The starting design was an 88-residue minibinder, made of three helices and a short strand, set against a PRC-barrel domain-containing protein.

Target sequence: MADNILDYSEMTGKDVFTRKGSYCGKLSNIELDLGKFTVRAVVVKAREGSYLAEKVGGEKSVVIPYHMVESTDDIVVIKDFKTQNVEEE

Starting binder: SLAKIKIAGPNGPPFYPGLKASEKRRKEIYEKTKDLDKEFLKKLEKAKSKDEKRKIIDDYFKDVIKKTGIKPSDLKSFKKLLIQMVLQ

Computed backbone of the complex, before any changes:
């Protein structure tokens, strides 16, 4: 987990990009795993016409496993992915 | 108060950092906590005030530590994040 402490209120609303700089949308939520006591995933609302919306077939909320998140500074950067690595919310 | 909070399965994602957990240990923790997790989420659904929700979270973590022996320091960051998500 970046910086040892993740602040929920600062995370929601951040813009999400791929490593190559393609825009995906905005981070809308985080999924936690209770029994593992960890972050399971981030939820991204795909922007219409964006790279992510094209991959998932529309402007949808997409669950991206947290291991695909590279950084969470001013923006969120995710690894390049195949559609089989993400879920619709 | 219904943030995206999931109950992990026995073979789910890795434990939060700092836990050295064999597959057997992960299954043991799951079996010890799955009922606590369900009751915790149910209590949160019924709670109406931030004070009540905070007590539910505090009690949950005390029970988890008691049943599993996980060090409180290993749960600190996760607890803070959960509090933020629930009490937003």
């Amino acid at each position: 987990m970046a910086d040892n402490i993740l602040d929920y209120s600062e995370m929601t609303g951040k813009d999400v990009f791929t490593r190559k700089g393609s825009y995906c949308g905005k981070l809308s939520n985080i999924e936690l795993d209770l029994g593992k006591f960890t972050v399971r995933a981030v939820v991204v609302k795909a922007r219409e016409g964006s790279y992510l919306a094209e991959k998932v077939g529309g402007e949808k909320s997409v669950v991206i496993p947290y291991h695909m998140v590279e950084s969470t500074d001013d923006i969120v950067v995710i690894k390049d992915f195949k559609t089989q690595n993400v879920e619709e919310e | 108060s219904l943030a995206k909070i999931k109950i992990a399965g026995p073979n789910g994602p890795p434990f939060y950092p700092g836990l050295k957990a064999s597959e057997k240990r992960r299954k043991e923790i799951y079996e010890k906590t799955k009922d606590l997790d369900k009751e915790f989420l149910k209590k949160l659904e019924k709670a109406k005030s931030k004070d009540e929700k905070r007590k539910i979270i505090d009690d949950y973590f005390k029970d988890v530590i008691k049943k599993t022996g996980i060090k409180p320091s290993d749960l600190k960051s996760f607890k803070k994040l959960l509090i933020q998500m629930v009490l937003q």

The binder's Lys4 and Lys6 formed backbone hydrogen bonds along the target strand carrying Leu32 and Leu34. Its first two helices gathered around the target's Leu34 and Phe37, while its third reached from Phe37 across Leu32 to Tyr8. All structures and binding effects here came from a model, and nothing was measured at the bench.

## Candidate 1: R26Y

Predicted affinity was higher with R26Y. Arg26, in the binder's first helix, had no stable contact with the target, whereas Tyr26 lay against the target's Lys36. An aromatic ring can cover the hydrocarbon part of a lysine without bringing a second positive charge near it, which may explain the gain. The binder's Tyr16 also picked up the target's His67. This became the baseline.

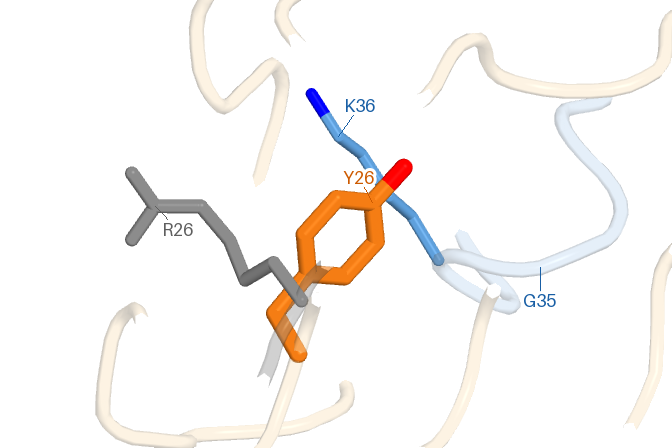
R26Y beside the target's Gly35 and Lys36, with the old side chain in gray, the new one in orange and target residues in blue. Throughout, dashed lines are the polar contacts of just the one model drawn; a bond that most other predictions lack is treated as absent in the text.

## Candidate 2: K6N and G12A

Combining K6N and G12A gave a poorer predicted binder. On the binder's strand, Asn6 kept the backbone hydrogen bonds but lost the packing of Lys6 against the target's Arg40. In the following loop, Gly12 had made a backbone hydrogen bond to the target's Lys36, which Ala12 only grazed. Either loss could have mattered, and neither mutation was kept.

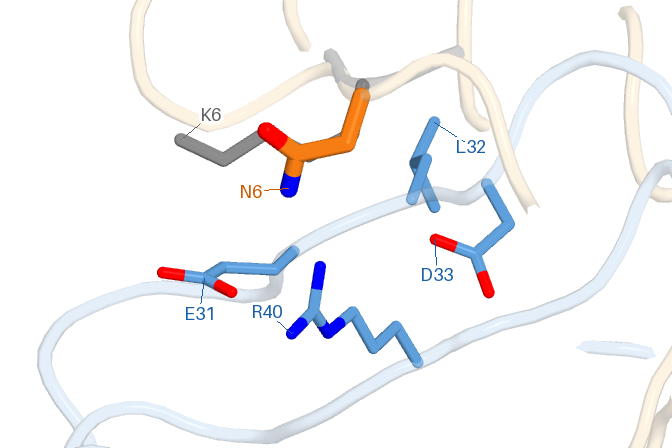
K6N with the target's Glu31, Leu32, Asp33 and Arg40.

## Candidate 3: F78Y and Q84W

The predicted effect of F78Y with Q84W was strongly negative. Both sites lay in the third helix, where Phe78 had nestled among the target's Leu32, Asp33, Leu34, Phe37 and Thr38, and Gln84 had hydrogen-bonded to its Asp7 and the Tyr8 backbone. The model could not place this candidate reliably, so a buried hydroxyl and lost hydrogen bonds were only possible explanations. The baseline stood.

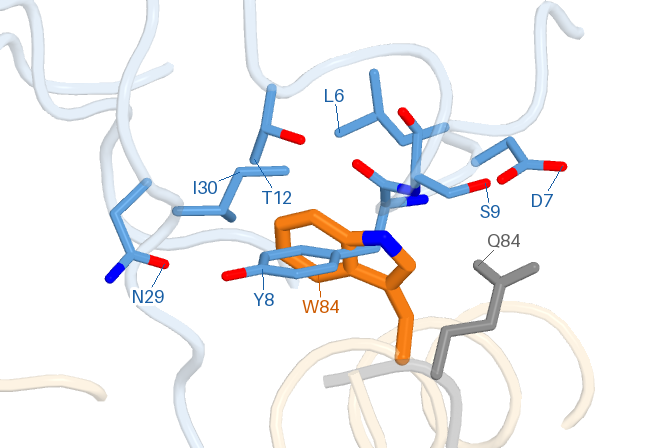
Q84W overlaid on the baseline pose, near the target's Asp7, Tyr8 and Ser9.

## Candidate 4: V64P

With V64P, the design was predicted to bind much more weakly. Val64 had rested on the target's Phe37, but Pro64 held no lasting contact. The binder shifted, and its Lys4 left the target's Glu31 and Leu32. Proline lacks the backbone NH that a helix needs, so it probably distorted the second helix. Valine stayed.

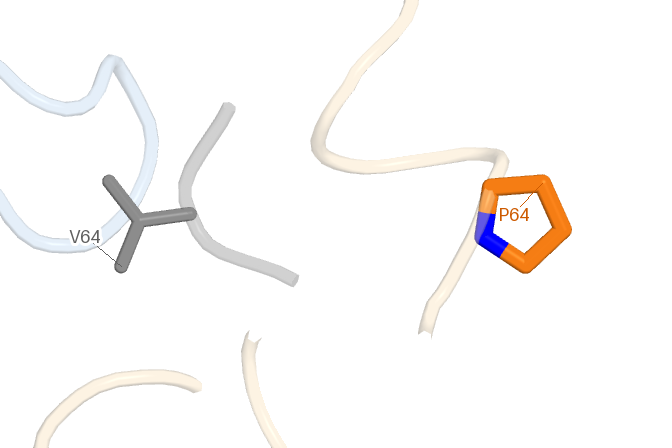
V64P, with the old binder superimposed on the new pose and no target residue near enough to draw.

## Candidate 5: F78L and Q88Y

F78L plus Q88Y was far inferior by the score. The pair shrank the ring that had covered the target's Leu32 to Thr38 patch and enlarged the binder's last residue, which had touched the target's Tyr8. With no trustworthy pose to inspect, the damage could not be assigned to either mutation, and both were dropped.

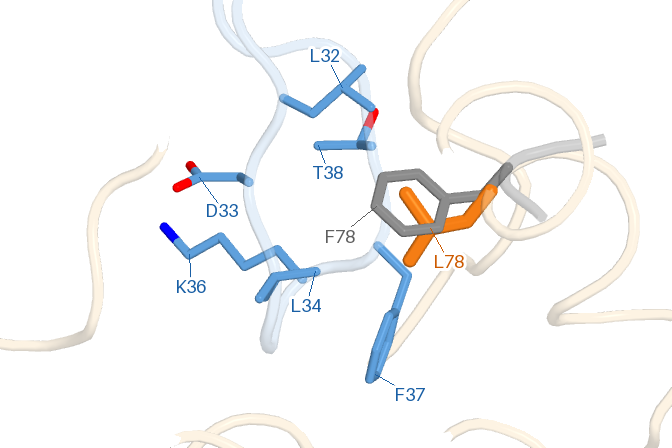
F78L overlaid on the baseline pose, among the target's Leu32, Leu34, Phe37 and Thr38.

## Candidate 6: I70F and F78L

Predicted affinity was lower for I70F with F78L. Phe70, in the loop before the third helix, met the target's Phe37 just as isoleucine had. Leu78 still reached the target's Leu32, Phe37 and Thr38, but no longer Asp33 or Leu34, and the binder's Ala8 lost its backbone hydrogen bond to Leu34. Leucine could thus sit here, though it seemed to underfill the space. The baseline was unchanged.

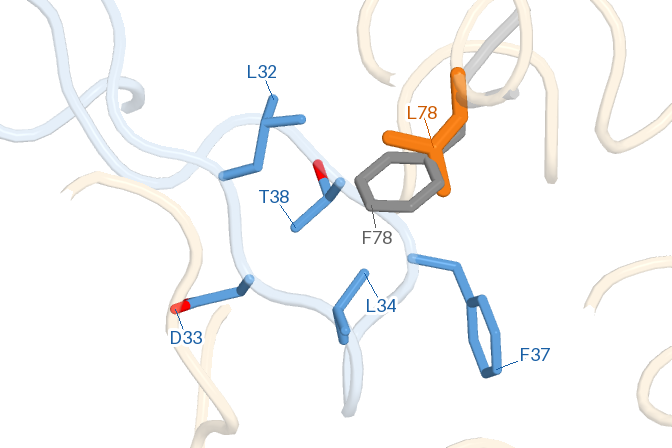
F78L with the target's Leu32, Asp33, Leu34, Phe37 and Thr38.

## Candidate 7: K4R

K4R made a better predicted binder. Just ahead of the binder's strand, Arg4 preserved the lysine's salt bridges to the target's Glu31 and Glu89 and its backbone bond to Leu32. Its packing moved from Glu89 to Val43, while remaining on Glu31. The broad guanidinium group probably spanned the acidic pair more comfortably. Arg4 joined Tyr26 in the baseline.

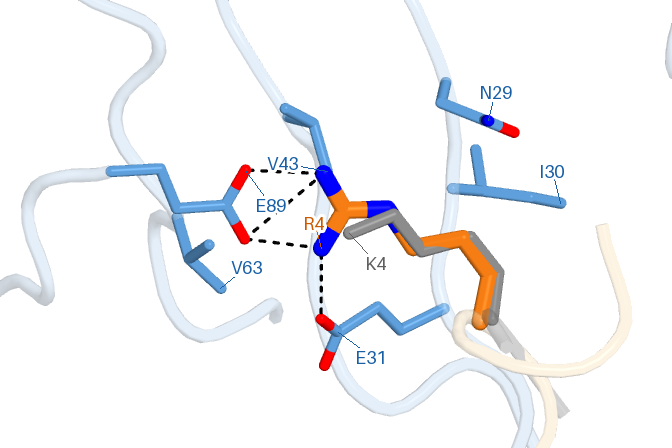
K4R with the target's Glu31, Val43 and Glu89.

## Candidate 8: R4S

R4S had a negative predicted effect. Ser4 kept the backbone bond to the target's Leu32, still touched Glu31 and found a hydrogen bond to Asn29, but the salt bridges and the Val43 contact disappeared. A short neutral side chain apparently could not replace a long positive one at this acidic spot, and arginine was retained.

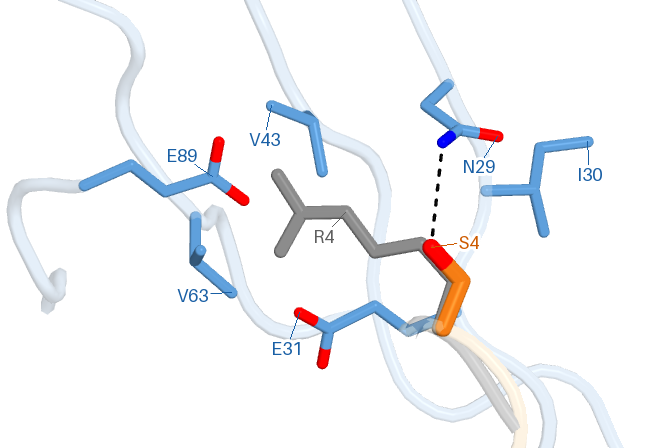
R4S with the target's Asn29, Glu31, Val43 and Glu89.

## Candidate 9: I5G and K6R

Predicted affinity fell sharply with I5G and K6R. Ile5 had packed against the target's Leu34, and Lys6 had paired with the backbone of Leu32 and Leu34 while leaning on Arg40. No dependable pose emerged. Glycine removes hydrophobic surface and tends to loosen a strand, making it a plausible cause, but the arginine was not tested separately. Both were discarded.

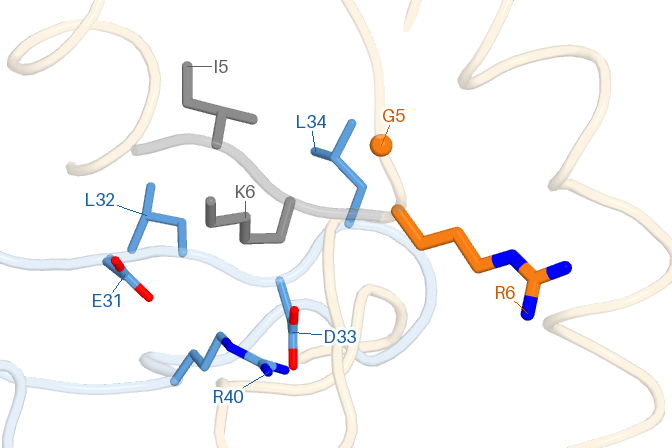
I5G and K6R overlaid on the baseline pose, alongside the target's Leu32, Leu34 and Arg40.

## Candidate 10: R4P

R4P was a much poorer predicted binder. The pose moved, and Pro4 made no persistent contact, losing the salt bridges and also the backbone bond to the target's Leu32. Lysine, arginine and serine had all kept that bond, which suggested that proline's missing NH and restricted geometry disrupted the strand pairing. Arg4 remained.

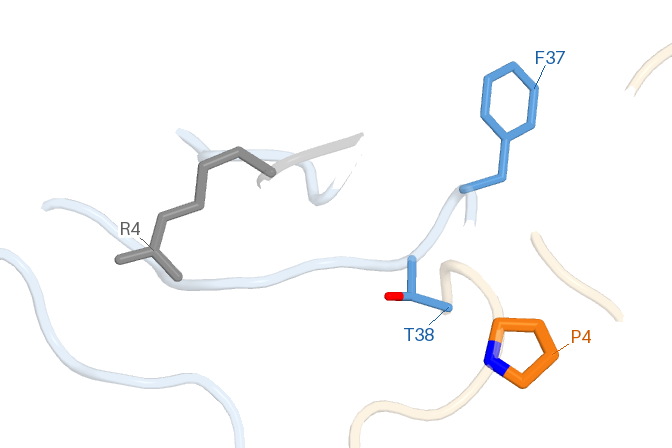
R4P, with the old binder superimposed on the new pose and the target's Phe37 and Thr38 drawn.

## Candidate 11: G9W and F78L

Together, G9W and F78L were predicted to bind far more weakly. Gly9 had only brushed the target's Lys36 from its loop, while Phe78 had sat at the heart of the interface. The model found no convincing arrangement. Since Leu78 had allowed one in candidate 6, crowding or loop strain from tryptophan may have added to the loss. The baseline held.

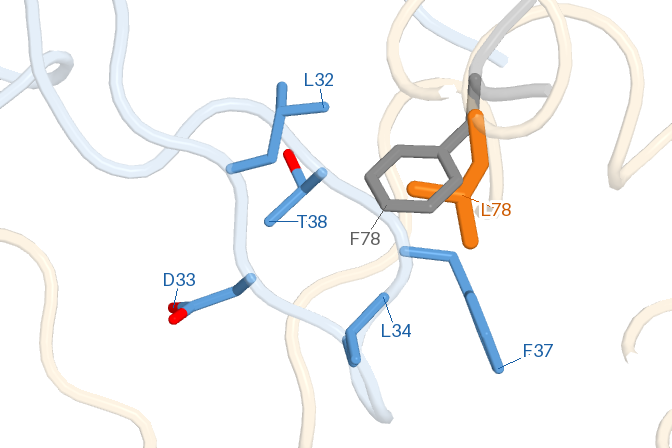
F78L overlaid on the baseline pose, facing the target's Leu32, Leu34 and Phe37.

## Candidate 12: F15I and Y16K

F15I with Y16K left predicted affinity about the same. In the binder's long loop, Ile15 touched the target's Lys36 and Thr38 as Phe15 had, so those contacts did not seem to need a ring. Tyr16 had merely skimmed the target's Thr38, Val39 and Tyr66, and Lys16 settled on nothing. Neither mutation was adopted.

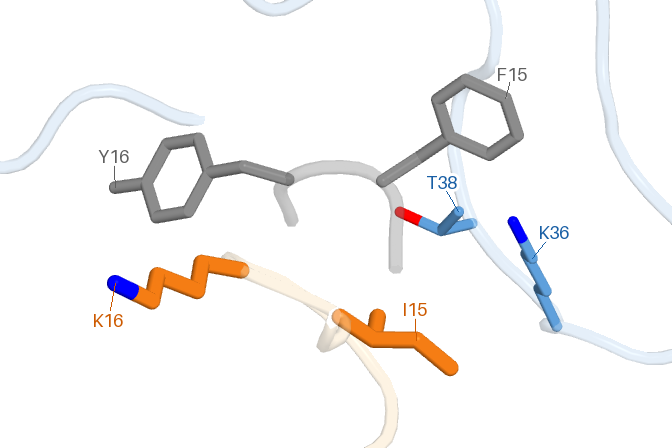
F15I and Y16K near the target's Lys36 and Thr38, with the old binder superimposed on the new pose.

## Candidate 13: F78Y and M85W

By the score, F78Y with M85W was greatly inferior. Met85, further along the third helix than Phe78, had fitted against the target's Tyr8, Ile30 and Leu32. A rigid indole there, or an added hydroxyl at position 78, may have overfilled the hydrophobic face, but the pose was too uncertain to tell. The baseline carried on.

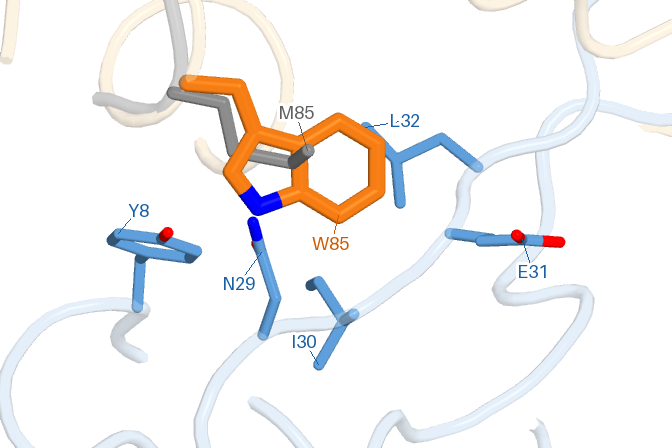
M85W overlaid on the baseline pose, by the target's Tyr8, Ile30 and Leu32.

## Candidate 14: V64I and F78A

V64I and F78A had a large negative predicted effect. The binder's Val64 and Phe78 had both touched the target's Phe37, and the candidate could not be positioned with confidence. Cutting a central ring down to a methyl group would be expected to leave a cavity, although the bulkier Ile64 could also have contributed. Neither was carried forward.

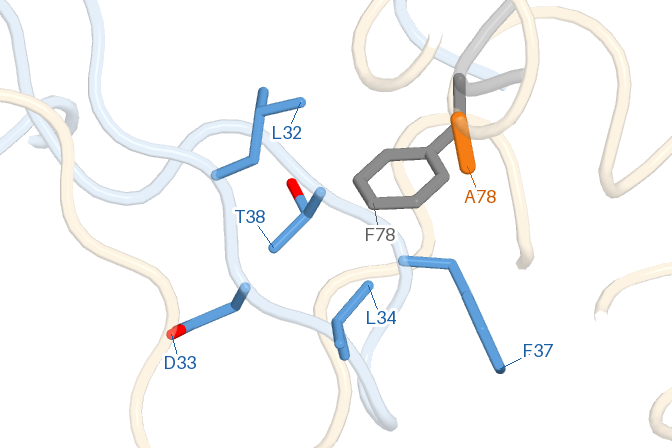
F78A overlaid on the baseline pose, opposite the target's Leu32, Leu34 and Phe37.

## Candidate 15: Y16R

The predicted effect of Y16R was essentially neutral. Arg16 made only glancing contact with the target's Asp3 and Tyr66, replacing the tyrosine's similarly light touches. As in candidate 12, this loop side chain appeared to contribute little, and tyrosine stayed.

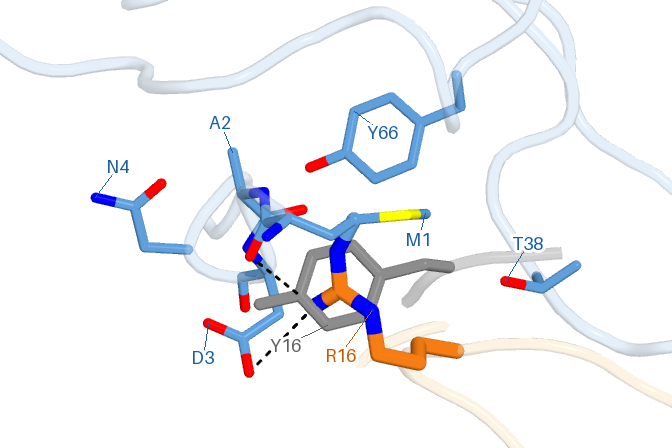
Y16R near the target's Asp3, Thr38 and Tyr66.

## Candidate 16: L19Y and F40L

With L19Y and F40L, the design was predicted to bind more tightly. Leu19 had grazed the target's Lys36 and Phe37 from the long loop, while Tyr19 had no consistent contact. In the first helix, Leu40 packed on the target's Leu34 as Phe40 had. Elsewhere, the binder's Lys80 gained a salt bridge to the target's Asp7. The local contacts did not explain the improvement, and neither mutation could be credited alone. Both entered the baseline.

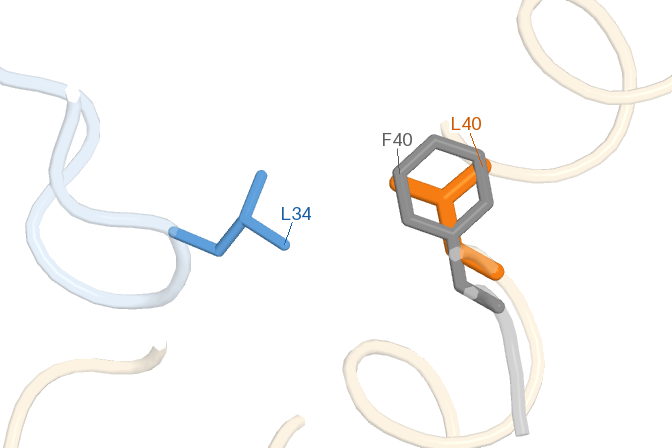
F40L next to the target's Leu34.

## The final design

Candidate 16 was the best overall, carrying K4R, L19Y, R26Y and F40L. It was far superior to the starting design by the score, and its interface was modelled with confidence.

Final binder: SLARIKIAGPNGPPFYPGYKASEKRYKEIYEKTKDLDKELLKKLEKAKSKDEKRKIIDDYFKDVIKKTGIKPSDLKSFKKLLIQMVLQ

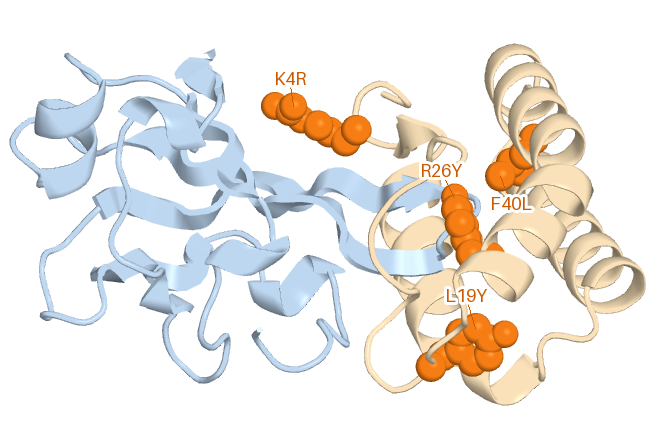
The final complex, with the target in pale blue, the binder in pale orange and the side chains that differ from the start as orange spheres.

The predictions favored close hydrophobic cover of the target's Leu32, Leu34 and Phe37. The binder's Phe78 touched all of them, supported by Ile5, Leu40, Leu41, Tyr60, Val64, Ile70, Leu75 and Leu82. Every candidate that replaced Phe78 fared worse, although each carried a second mutation. Near the target's Tyr8, the preferred designs kept the binder's Leu81 and Met85 for packing and Gln84 for hydrogen bonding.

At the edges, the model favored intact backbone pairing through binder positions 4 to 6, a long positive side chain at 4 (arginine over lysine) for the target's Glu31 and Glu89, and tyrosine at 26 against the target's Lys36. Positions 15 and 16 looked tolerant. The predictions argued against proline at 4 or 64 and serine at 4 and, less certainly because the mutations came in pairs, against glycine in the strand or tryptophan at 9, 84 or 85.